The site on peptide methionine sulfoxide reductase from Roseobacteraceae posed a problem of mixed chemistry. Its strands presented aliphatic and aromatic side chains among charged ones, and its loops carried further carboxylates. A binder had to cover the nonpolar surface without depriving those charges of partners.

The target sequence, possibly a single domain of the enzyme, was: MAAFQALPAGTHIGKYQGARYVFSKTSFANGKSWKLVAEQLDGPDYISLNLYALQDRTVIRPCEMSLSKVCDFILGLRPEPEDQ

The starting antibody Fv was: VH: DVQLQESGPSLVKPSQTLSLTCSVTGDSITSNYWSWIRKFPGNRLEYMGYVDADGGTTYNPSLKSRISITRDTSKNQYYLDLNSVTTEDTATYYCANGHLSYWGQGTLVTVSA VL: DIVLTQSPATLSVTPGNSVSLSCRASQSIASFLHWYQQKSHESPRLLIKYVKYSLSGIPSRFSGSGSGTDFTLSINSVETEDFGMYFCQQSNQDIPTFGGGTKLEIK

Predicted starting complex, target first:
Amino acid sequence: MAAFQALPAGTHIGKYQGARYVFSKTSFANGKSWKLVAEQLDGPDYISLNLYALQDRTVIRPCEMSLSKVCDFILGLRPEPEDQ
Amino acid sequence: DVQLQESGPSLVKPSQTLSLTCSVTGDSITSNYWSWIRKFPGNRLEYMGYVDADGGTTYNPSLKSRISITRDTSKNQYYLDLNSVTTEDTATYYCANGHLSYWGQGTLVTVSA
Amino acid sequence: DIVLTQSPATLSVTPGNSVSLSCRASQSIASFLHWYQQKSHESPRLLIKYVKYSLSGIPSRFSGSGSGTDFTLSINSVETEDFGMYFCQQSNQDIPTFGGGTKLEIK
């Protein structure tokens, strides 16, 4: 939850395991739900997930891939400064 | 690097099933999702559907129940079956990863009696 | 059901001049808009993801802008290798859709 919350909203560049990704974090349902989509710029990788913030817990729902893949991505993604 | 290659017949008769194979190298088809796209005469592109990492499928509603996308993970291949074709299904067929960053070279399929 | 309308349908240009290609969405797609180039007898080539992020190896003369419903692909100082079809594509839905294309041709 904390790692996901620290990611900036909107579309940005980040690094994961030495590769560059474009990612987009968007909210809906008045901030109760989030979507994260990321694509490797020079490779085949793709991440898509929904995140639902409940009162006592967070639920991550991956789209088209495993939960472990999306969790590892969230924990390892490092946003880059803008205009790089 | 990831490469995709379509194969299959270039001529199919009306009412038959159009069947194509996509061979993927440089990535495992179980790591993400994979799609079929077609380009009609006149340059209109249509995303046909995809198969995801778990083997689940999602299809363009315009193709209704005529489309089937399947895979063979041991061969690292996935397949398109389009049933009951008409001349309106004449198009260049592409396989691509699901988010369309890598495309095959395309194969023209003509539906003609 | 998101319709992407590309304009103009054909754009004739002398090499060295700059052009802009338009893509308009029937509803907001935020920044989920991508640009492809397709030359005769080739597969589509991804140029730009998420409005403005160019892939490696794409010449710097290609740039993208826009948000929501209005998007633009700009080509500074068109070169002869740039002629061909250009498509926009949205990924705001499970089944993406494409624009009808803009043909860039020599004047």
């Amino acid at each position: 939850m904390a790692a996901f919350q620290a990611l900036p909203a909107g579309t940005h560049i980040g690094k994961y395991q030495g590769a560059r990704y474009v990612f987009s974090k968007t909210s809906f349902a008045n901030g109760k739900s989030w979507k994260l989509v990321a694509e490797q710029l020079d490779g085949p990788d793709y991440i898509s997930l929904n995140l639902y913030a409940l009162q006592d817990r967070t639920v991550i729902r991956p789209c088209e891939m495993s939960l472990s893949k999306v969790c590892d991505f969230i924990l390892g993604l490092r946003p880059e400064p803008e205009d790089q | 690097d990831v490469q995709l290659q379509e194969s299959g017949p270039s001529l199919v008769k009306p009412s038959q099933t159009l069947s194509l194979t996509c061979s993927v190298t440089g990535d495992s088809i179980t790591s993400n999702y994979w799609s079929w796209i077609r380009k009609f005469p006149g340059n209109r592109l249509e995303y046909m559907g995809y198969v995801d990492a778990d083997g689940g499928t999602t299809y363009n509603p315009s193709l209704k129940s005529r489309i089937s996308i399947t895979r063979d993970t041991s061969k690292n291949q996935y397949y398109l079956d389009l049933n009951s074709v008409t001349t309106e299904d004449t198009a260049t067929y592409y396989c691509a990863n699901g988010h369309l960053s890598y495309w095959g070279q395309g194969t023209l399929v003509t539906v003609s009696a | 059901d998101i319709v992407l309308t590309q304009s103009p349908a054909t754009l004739s240009v002398t090499p060295g001049n700059s052009v802009s290609l338009s893509c308009r969405a029937s509803q907001s797609i935020a920044s989920f808009l991508h640009w492809y180039q397709q030359k005769s007898h080739e597969s589509p080539r991804l140029l730009i993801k998420y409005v403005k992020y160019s892939l490696s190896g794409i010449p710097s003369r290609f740039s993208g802008s826009g948000s929501g419903t209005d998007f633009t692909l700009s080509i500074n100082s068109v070169e002869t290798e740039d002629f061909g079809m250009y498509f926009c594509q949205q990924s705001n839905q499970d089944i993406p859709t494409f624009g009808g294309g803009t043909k860039l041709e020599i004047k």

All structures and outcomes described here were computed, and none was measured. Binder residues carry the prefix H: (heavy chain) or L: (light chain), target residues carry none, and numbering is sequential along each chain. Each trial altered the parent, the best design up to that point, and was compared with it.

## Trial 1: L:Y53L

In CDR-L2, L:Tyr53 lay against Thr11, Ile13 and Val22 and hydrogen-bonded to the Thr11 backbone. The model suggested that L:Y53L left affinity lower than before. No reliable pose emerged. Leucine is hydrophobic, but presumably could not replace a broad ring and its hydroxyl on these strands.

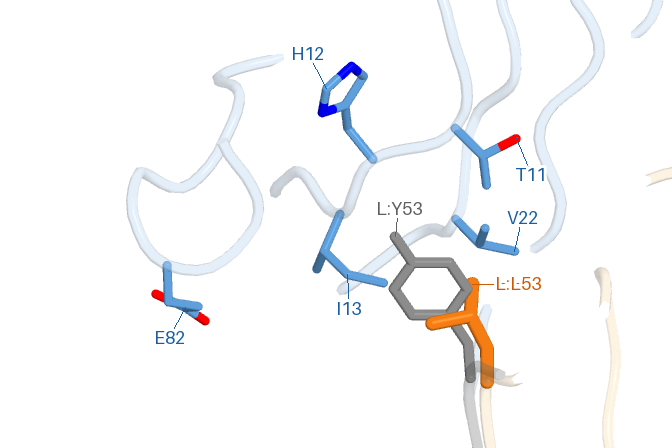
L:Y53L near Thr11, Ile13 and Val22, with the old side chain gray, the new one orange and target residues blue. Throughout, dashed lines are the polar contacts of just the one model drawn; the description keeps to bonds found in a majority of the models.

## Trial 2: L:L55R

L:Leu55, in the same loop, rested on Leu41. For the binder carrying L:L55R, predicted association was favored over the parent, and the change was kept. Arginine hydrogen-bonded to the Leu41 backbone. A long, cationic donor probably suited this acidic loop better than a purely nonpolar group.

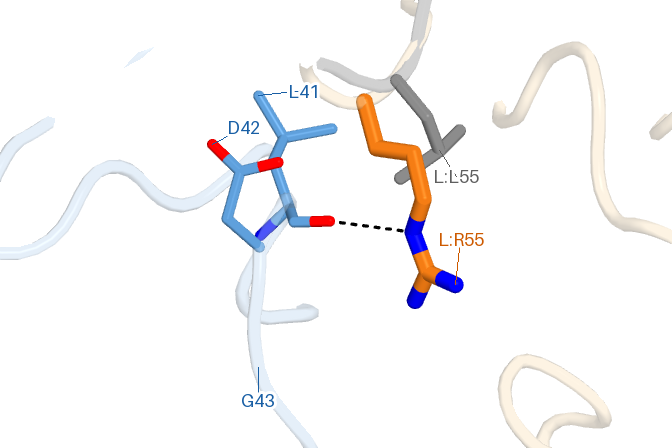
L:L55R beside Leu41, Asp42 and Gly43.

## Trial 3: H:D27G

H:Asp27 in CDR-H1 touched Pro44. The H:D27G variant's modelled binding paralleled that of the parent, which was retained. Glycine made no lasting contact, suggesting that the aspartate had contributed little.

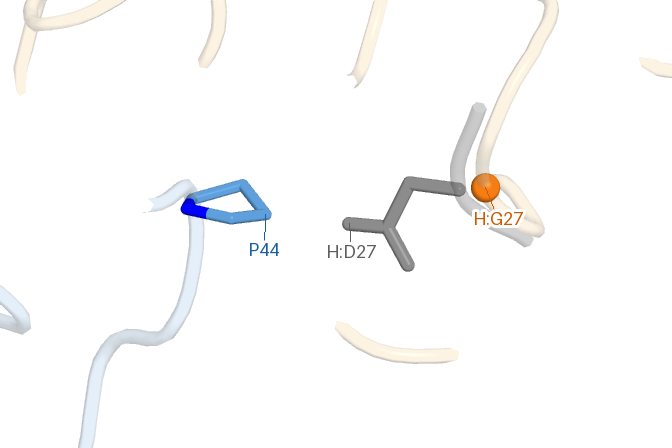
H:D27G near Pro44.

## Trial 4: L:Y53V

L:Tyr53, which covered Thr11, Ile13 and Val22, was next replaced by valine. As a variant of the parent, L:Y53V was predicted to be a far weaker binder. It could not be placed with confidence. Short, branched valine likely spanned even less of the patch than leucine.

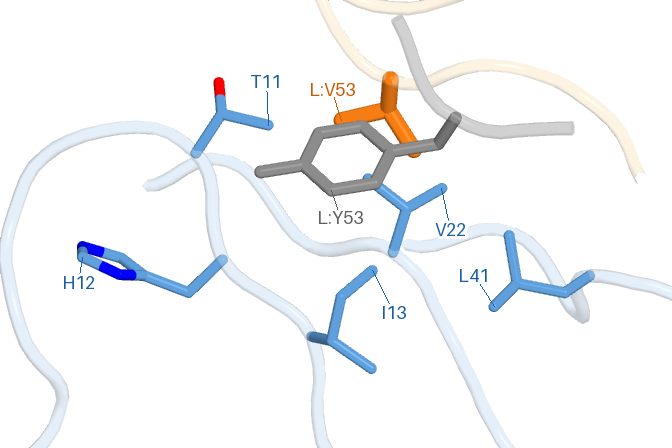
L:Y53V with Thr11, Ile13 and Val22.

## Trial 5: L:Y53F and L:R55E

These changes removed the hydroxyl from the ring over Thr11, Ile13 and Val22, and reversed the charge of the residue bonded to the Leu41 backbone. Computed affinity following the pair turned out far lower, with no dependable pose. Glutamate cannot ordinarily donate that bond and may have been repelled by Asp42, but its effect could not be separated from that of the missing hydroxyl.

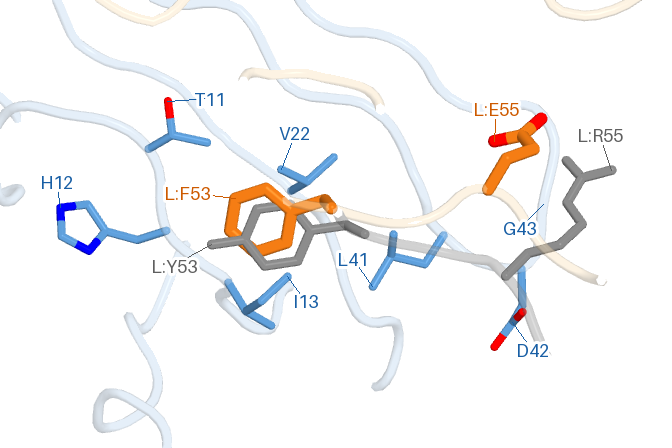
L:Y53F and L:R55E facing Ile13, Val22, Leu41 and Asp42.

## Trial 6: L:K49P and L:S56E

The framework residue L:Lys49 formed a salt bridge with Glu39, while L:Ser56 in CDR-L2 bonded to Asp42 through both side chain and backbone. The model suggested that L:K49P with L:S56E left affinity much lower than before. The pose was unresolved. Proline removed a counterion and glutamate brought like charge toward Asp42, so either could have been responsible.

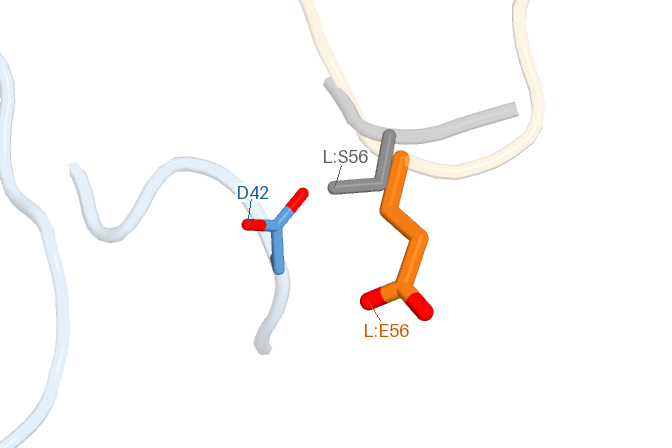
L:S56E beside Asp42.

## Trial 7: H:S101L

H:Ser101 in CDR-H3 only grazed Gly43. For the binder carrying H:S101L, predicted association was strongly disfavored relative to the parent. No trustworthy complex was obtained. The serine's marginal contact did not explain this, although leucine may have been too bulky so near the target loop.

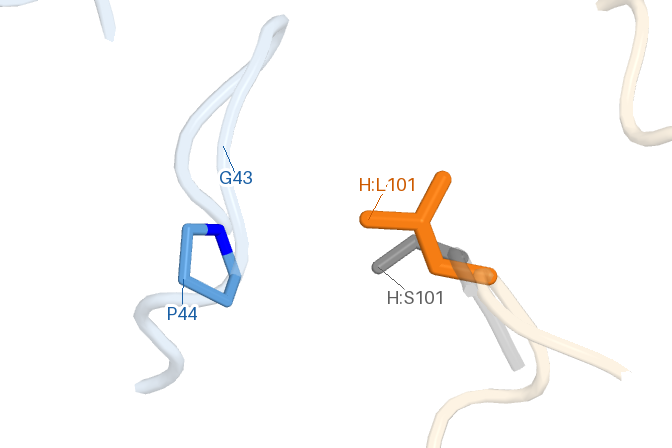
H:S101L near Gly43 and Pro44.

## Trial 8: H:Y33N and H:D54N

H:Tyr33 in CDR-H1 leaned on Tyr46, and H:Asp54 in CDR-H2 had no persistent partner. With H:Y33N and H:D54N, modelled binding outperformed the parent, and both changes were carried forward.

H:Asn33 hydrogen-bonded to Glu64, and H:Asn54 brushed Glu64 and Met65. Elsewhere, H:Tyr102 gained bonds to the Asp42 and Gly43 backbone, while L:Lys49 lost its packing against Glu39. Adding a donor and removing a negative charge near Glu64 were both plausible benefits, but neither was isolated.

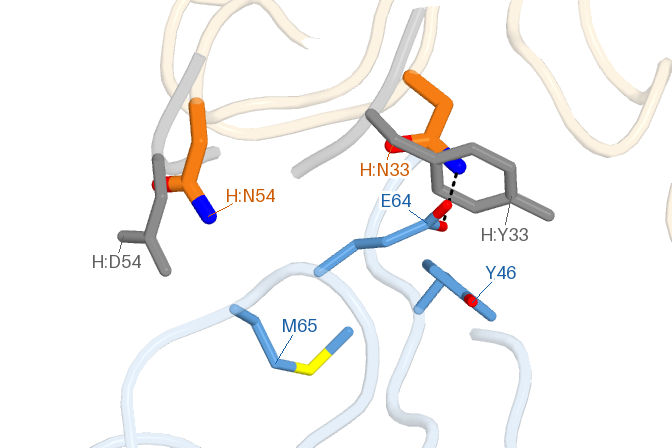
H:Y33N and H:D54N with Tyr46, Glu64 and Met65.

## Trial 9: H:N33K

The new H:Asn33, hydrogen-bonded to Glu64, was changed to lysine. H:N33K was predicted to be a stronger binder and became the parent.

Lysine formed a salt bridge with Glu64 and lay along both that residue and Tyr46. It thus appeared to combine the packing of the original tyrosine with the polar contact of asparagine, while adding a complementary charge. H:Asn32 also gained contact with Tyr46, and the L:Ser54 backbone bonded to Arg20. In exchange, H:Tyr50 released Glu64 and L:Tyr53 lost a bond to the Thr11 backbone.

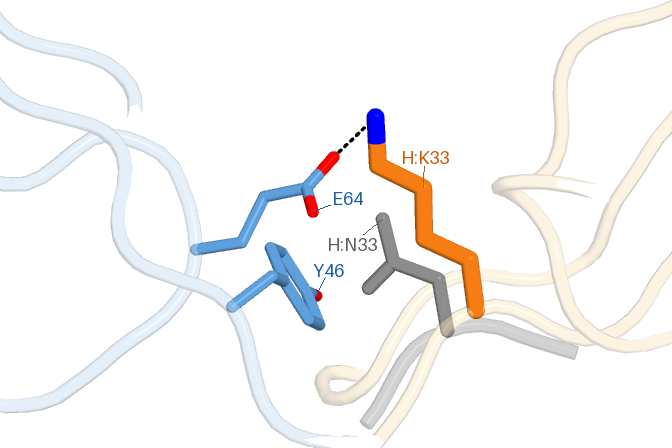
H:N33K with Tyr46 and Glu64.

## Trial 10: L:S56R

L:Ser56 now hydrogen-bonded to Arg20 and Asp42, and its backbone also engaged Asp42. Computed affinity following L:S56R turned out essentially unchanged, so serine stayed. Arginine preserved the backbone bond and added packing and a salt bridge with Asp42, but gave up Arg20. Gain and loss may have cancelled between these oppositely charged neighbors.

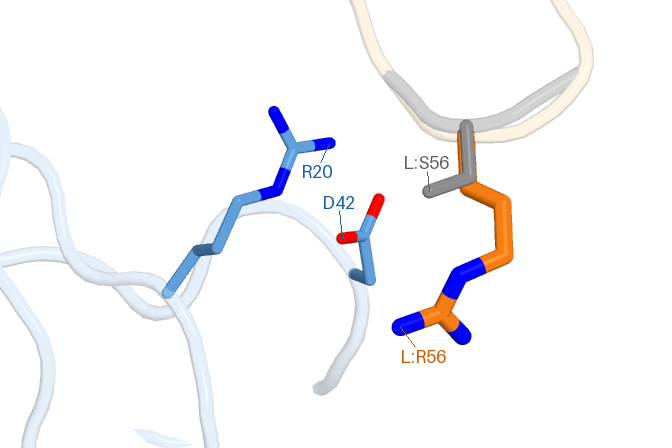
L:S56R with Arg20 and Asp42.

## Trial 11: H:N32M

H:Asn32 in CDR-H1 bonded to the Pro44 backbone and touched Tyr46. The model suggested that H:N32M left affinity lower than before. Methionine merely rested on Pro44, and H:Lys33 also lost Tyr46. L:Tyr53 reached Leu41 and H:Asp52 no longer sat close to Glu64, but these shifts apparently did not make up for the amide's hydrogen bond and the Tyr46 contacts.

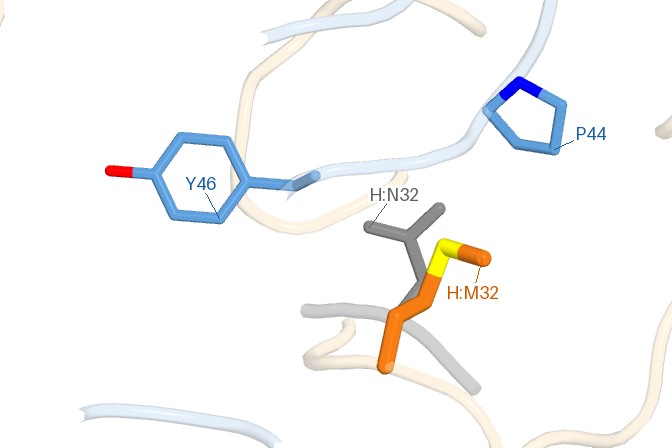
H:N32M beside Pro44 and Tyr46.

## Trial 12: L:Y50F

L:Tyr50 in CDR-L2 covered Thr11, Val22 and Glu39 and hydrogen-bonded to the last. For the binder carrying L:Y50F, predicted association was on par with the parent, and the change was not adopted. Phenylalanine covered the same residues without the bond, implying that the ring mattered more than the hydroxyl. L:Tyr53 gained contact with Leu41, while H:Lys33 lost its packing on Glu64.

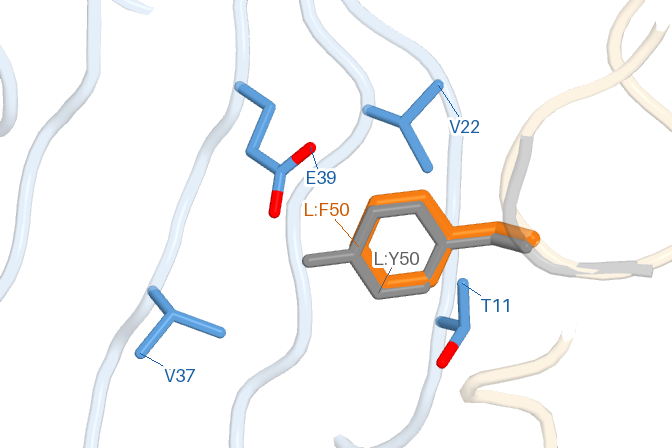
L:Y50F with Thr11, Val22 and Glu39.

## Trial 13: L:Y50A and L:P96A

Alanine replaced both L:Tyr50, over Thr11, Val22 and Glu39, and L:Pro96, a CDR-L3 residue without stable target contact. This variant's modelled binding underperformed the parent. L:Ala50 scarcely reached Thr11 and Val22, and L:Ala96 remained uninvolved. L:Lys49 settled against Val22 and Glu39, while H:Lys33 lost its packing on Glu64. Removal of the ring was the likelier cause, although an effect of the proline on loop shape was not excluded.

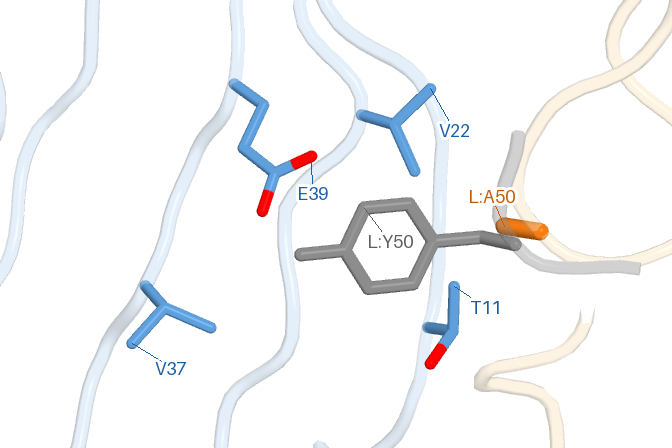
L:Y50A with Thr11, Val22 and Glu39.

## Trial 14: H:S101L

H:Ser101, still only skimming Gly43, was again changed to leucine, this time in the parent bearing H:Lys33 and H:Asn54. As a variant of that parent, H:S101L was predicted to be a weaker binder. Leucine pressed against Gly43, and L:Arg55 lost its bond to the Leu41 backbone. Together with trial 7, this suggested that bulk here disturbed the fit around the loop.

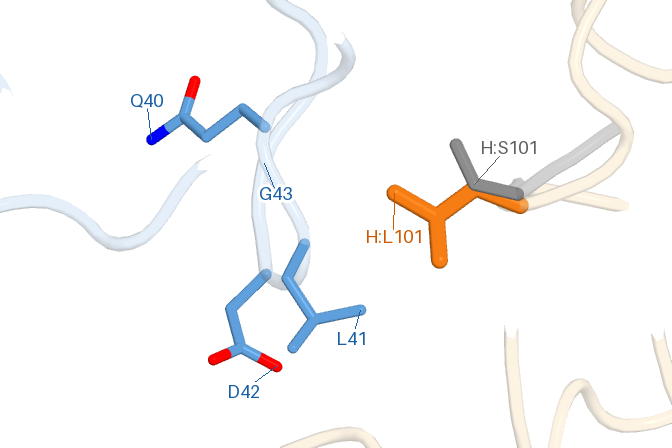
H:S101L near Leu41, Asp42 and Gly43.

## Trial 15: L:Y53Q and L:R55M

L:Tyr53 now lay on His12, Ile13 and Val22, and L:Arg55 bonded to the Leu41 backbone. Computed affinity following L:Y53Q and L:R55M turned out far lower. No convincing pose was found. Glutamine lacks the aromatic face and methionine the donor group, and the two losses could not be weighed separately.

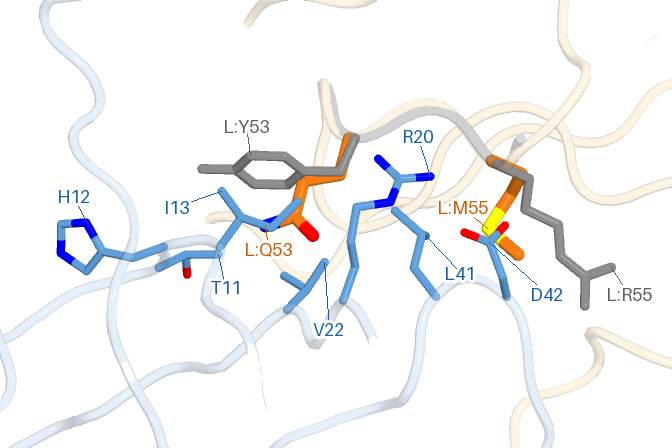
L:Y53Q and L:R55M, laid onto the earlier design's pose, with His12, Ile13, Val22 and Leu41.

## Trial 16: L:S54L

L:Ser54 in CDR-L2 engaged Arg20 through its backbone. The model suggested that L:S54L left affinity about where it was, and the parent stood. The bond survived, though H:Lys33 lost contact with Tyr46. A main-chain interaction probably depended little on the attached side chain.

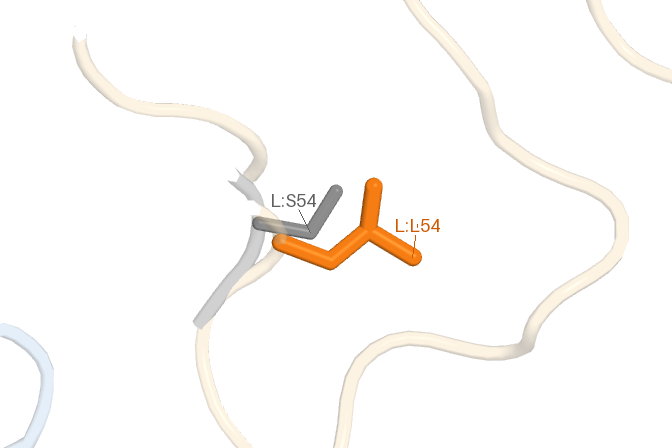
L:S54L, with no target residue near enough to be drawn.

## Trial 17: L:Y50L and L:S56W

These changes replaced the tyrosine covering Thr11, Val22 and Glu39 and the serine linking Arg20 and Asp42. For the binder carrying both, predicted association was strongly disfavored relative to the parent. Its pose was uncertain. Leucine may have fitted the strands poorly, or tryptophan may have crowded a polar site.

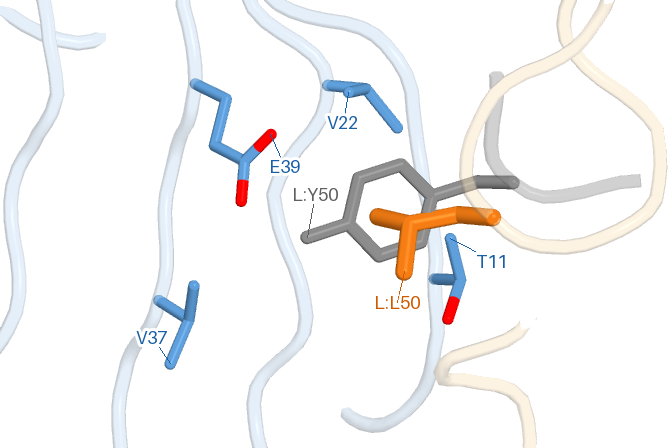
L:Y50L with Thr11, Val22 and Glu39.

## The resulting design and its interface

The best design arose in trial 9 and differed from the start by L:L55R, H:Y33K and H:D54N. It was predicted to bind far better than the starting Fv, with moderate confidence in the modelled interface.

Its sequence was: VH: DVQLQESGPSLVKPSQTLSLTCSVTGDSITSNKWSWIRKFPGNRLEYMGYVDANGGTTYNPSLKSRISITRDTSKNQYYLDLNSVTTEDTATYYCANGHLSYWGQGTLVTVSA VL: DIVLTQSPATLSVTPGNSVSLSCRASQSIASFLHWYQQKSHESPRLLIKYVKYSRSGIPSRFSGSGSGTDFTLSINSVETEDFGMYFCQQSNQDIPTFGGGTKLEIK

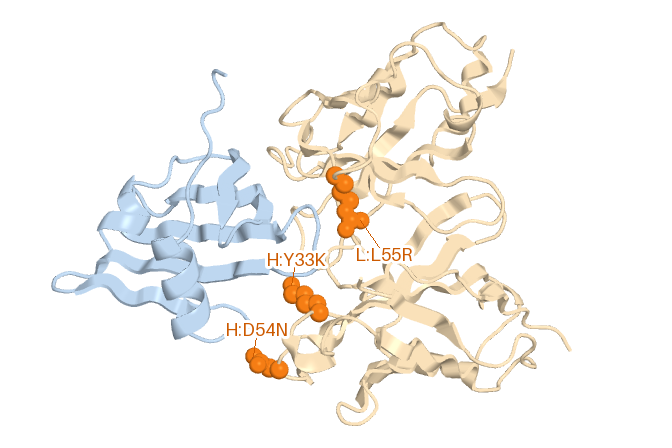
The final complex, with the target pale blue, the binder pale orange and side chains differing from the start as orange spheres.

Over the strand surface around Thr11, Ile13 and Val22, the predictions favored aromatic rings. Tyrosine and phenylalanine served equally at L:50, whereas no variant replacing L:Tyr53 matched its parent. Around the acidic residues they favored long, cationic side chains: H:Lys33 against Glu64 and Tyr46, and L:Arg55 at the Leu41 backbone. L:Lys49 paired with Glu39, although it was never changed alone. Added charge brought no predicted gain at L:56, where serine already served both Arg20 and Asp42.

Near Pro44 and Gly43, the predictions favored a hydrogen-bonding amide at H:32 and a small residue at H:101, while H:27 and L:54 tolerated the changes tried. H:His99 and H:Tyr102 lay against Glu39, Tyr46 and the intervening loop but went untested. The models argued against aliphatic replacements for L:Tyr53, methionine at H:32 and bulk at H:101. Less certainly, because the evidence came from paired changes, they also argued against removing the ring at L:50 or placing carboxylates beside Asp42.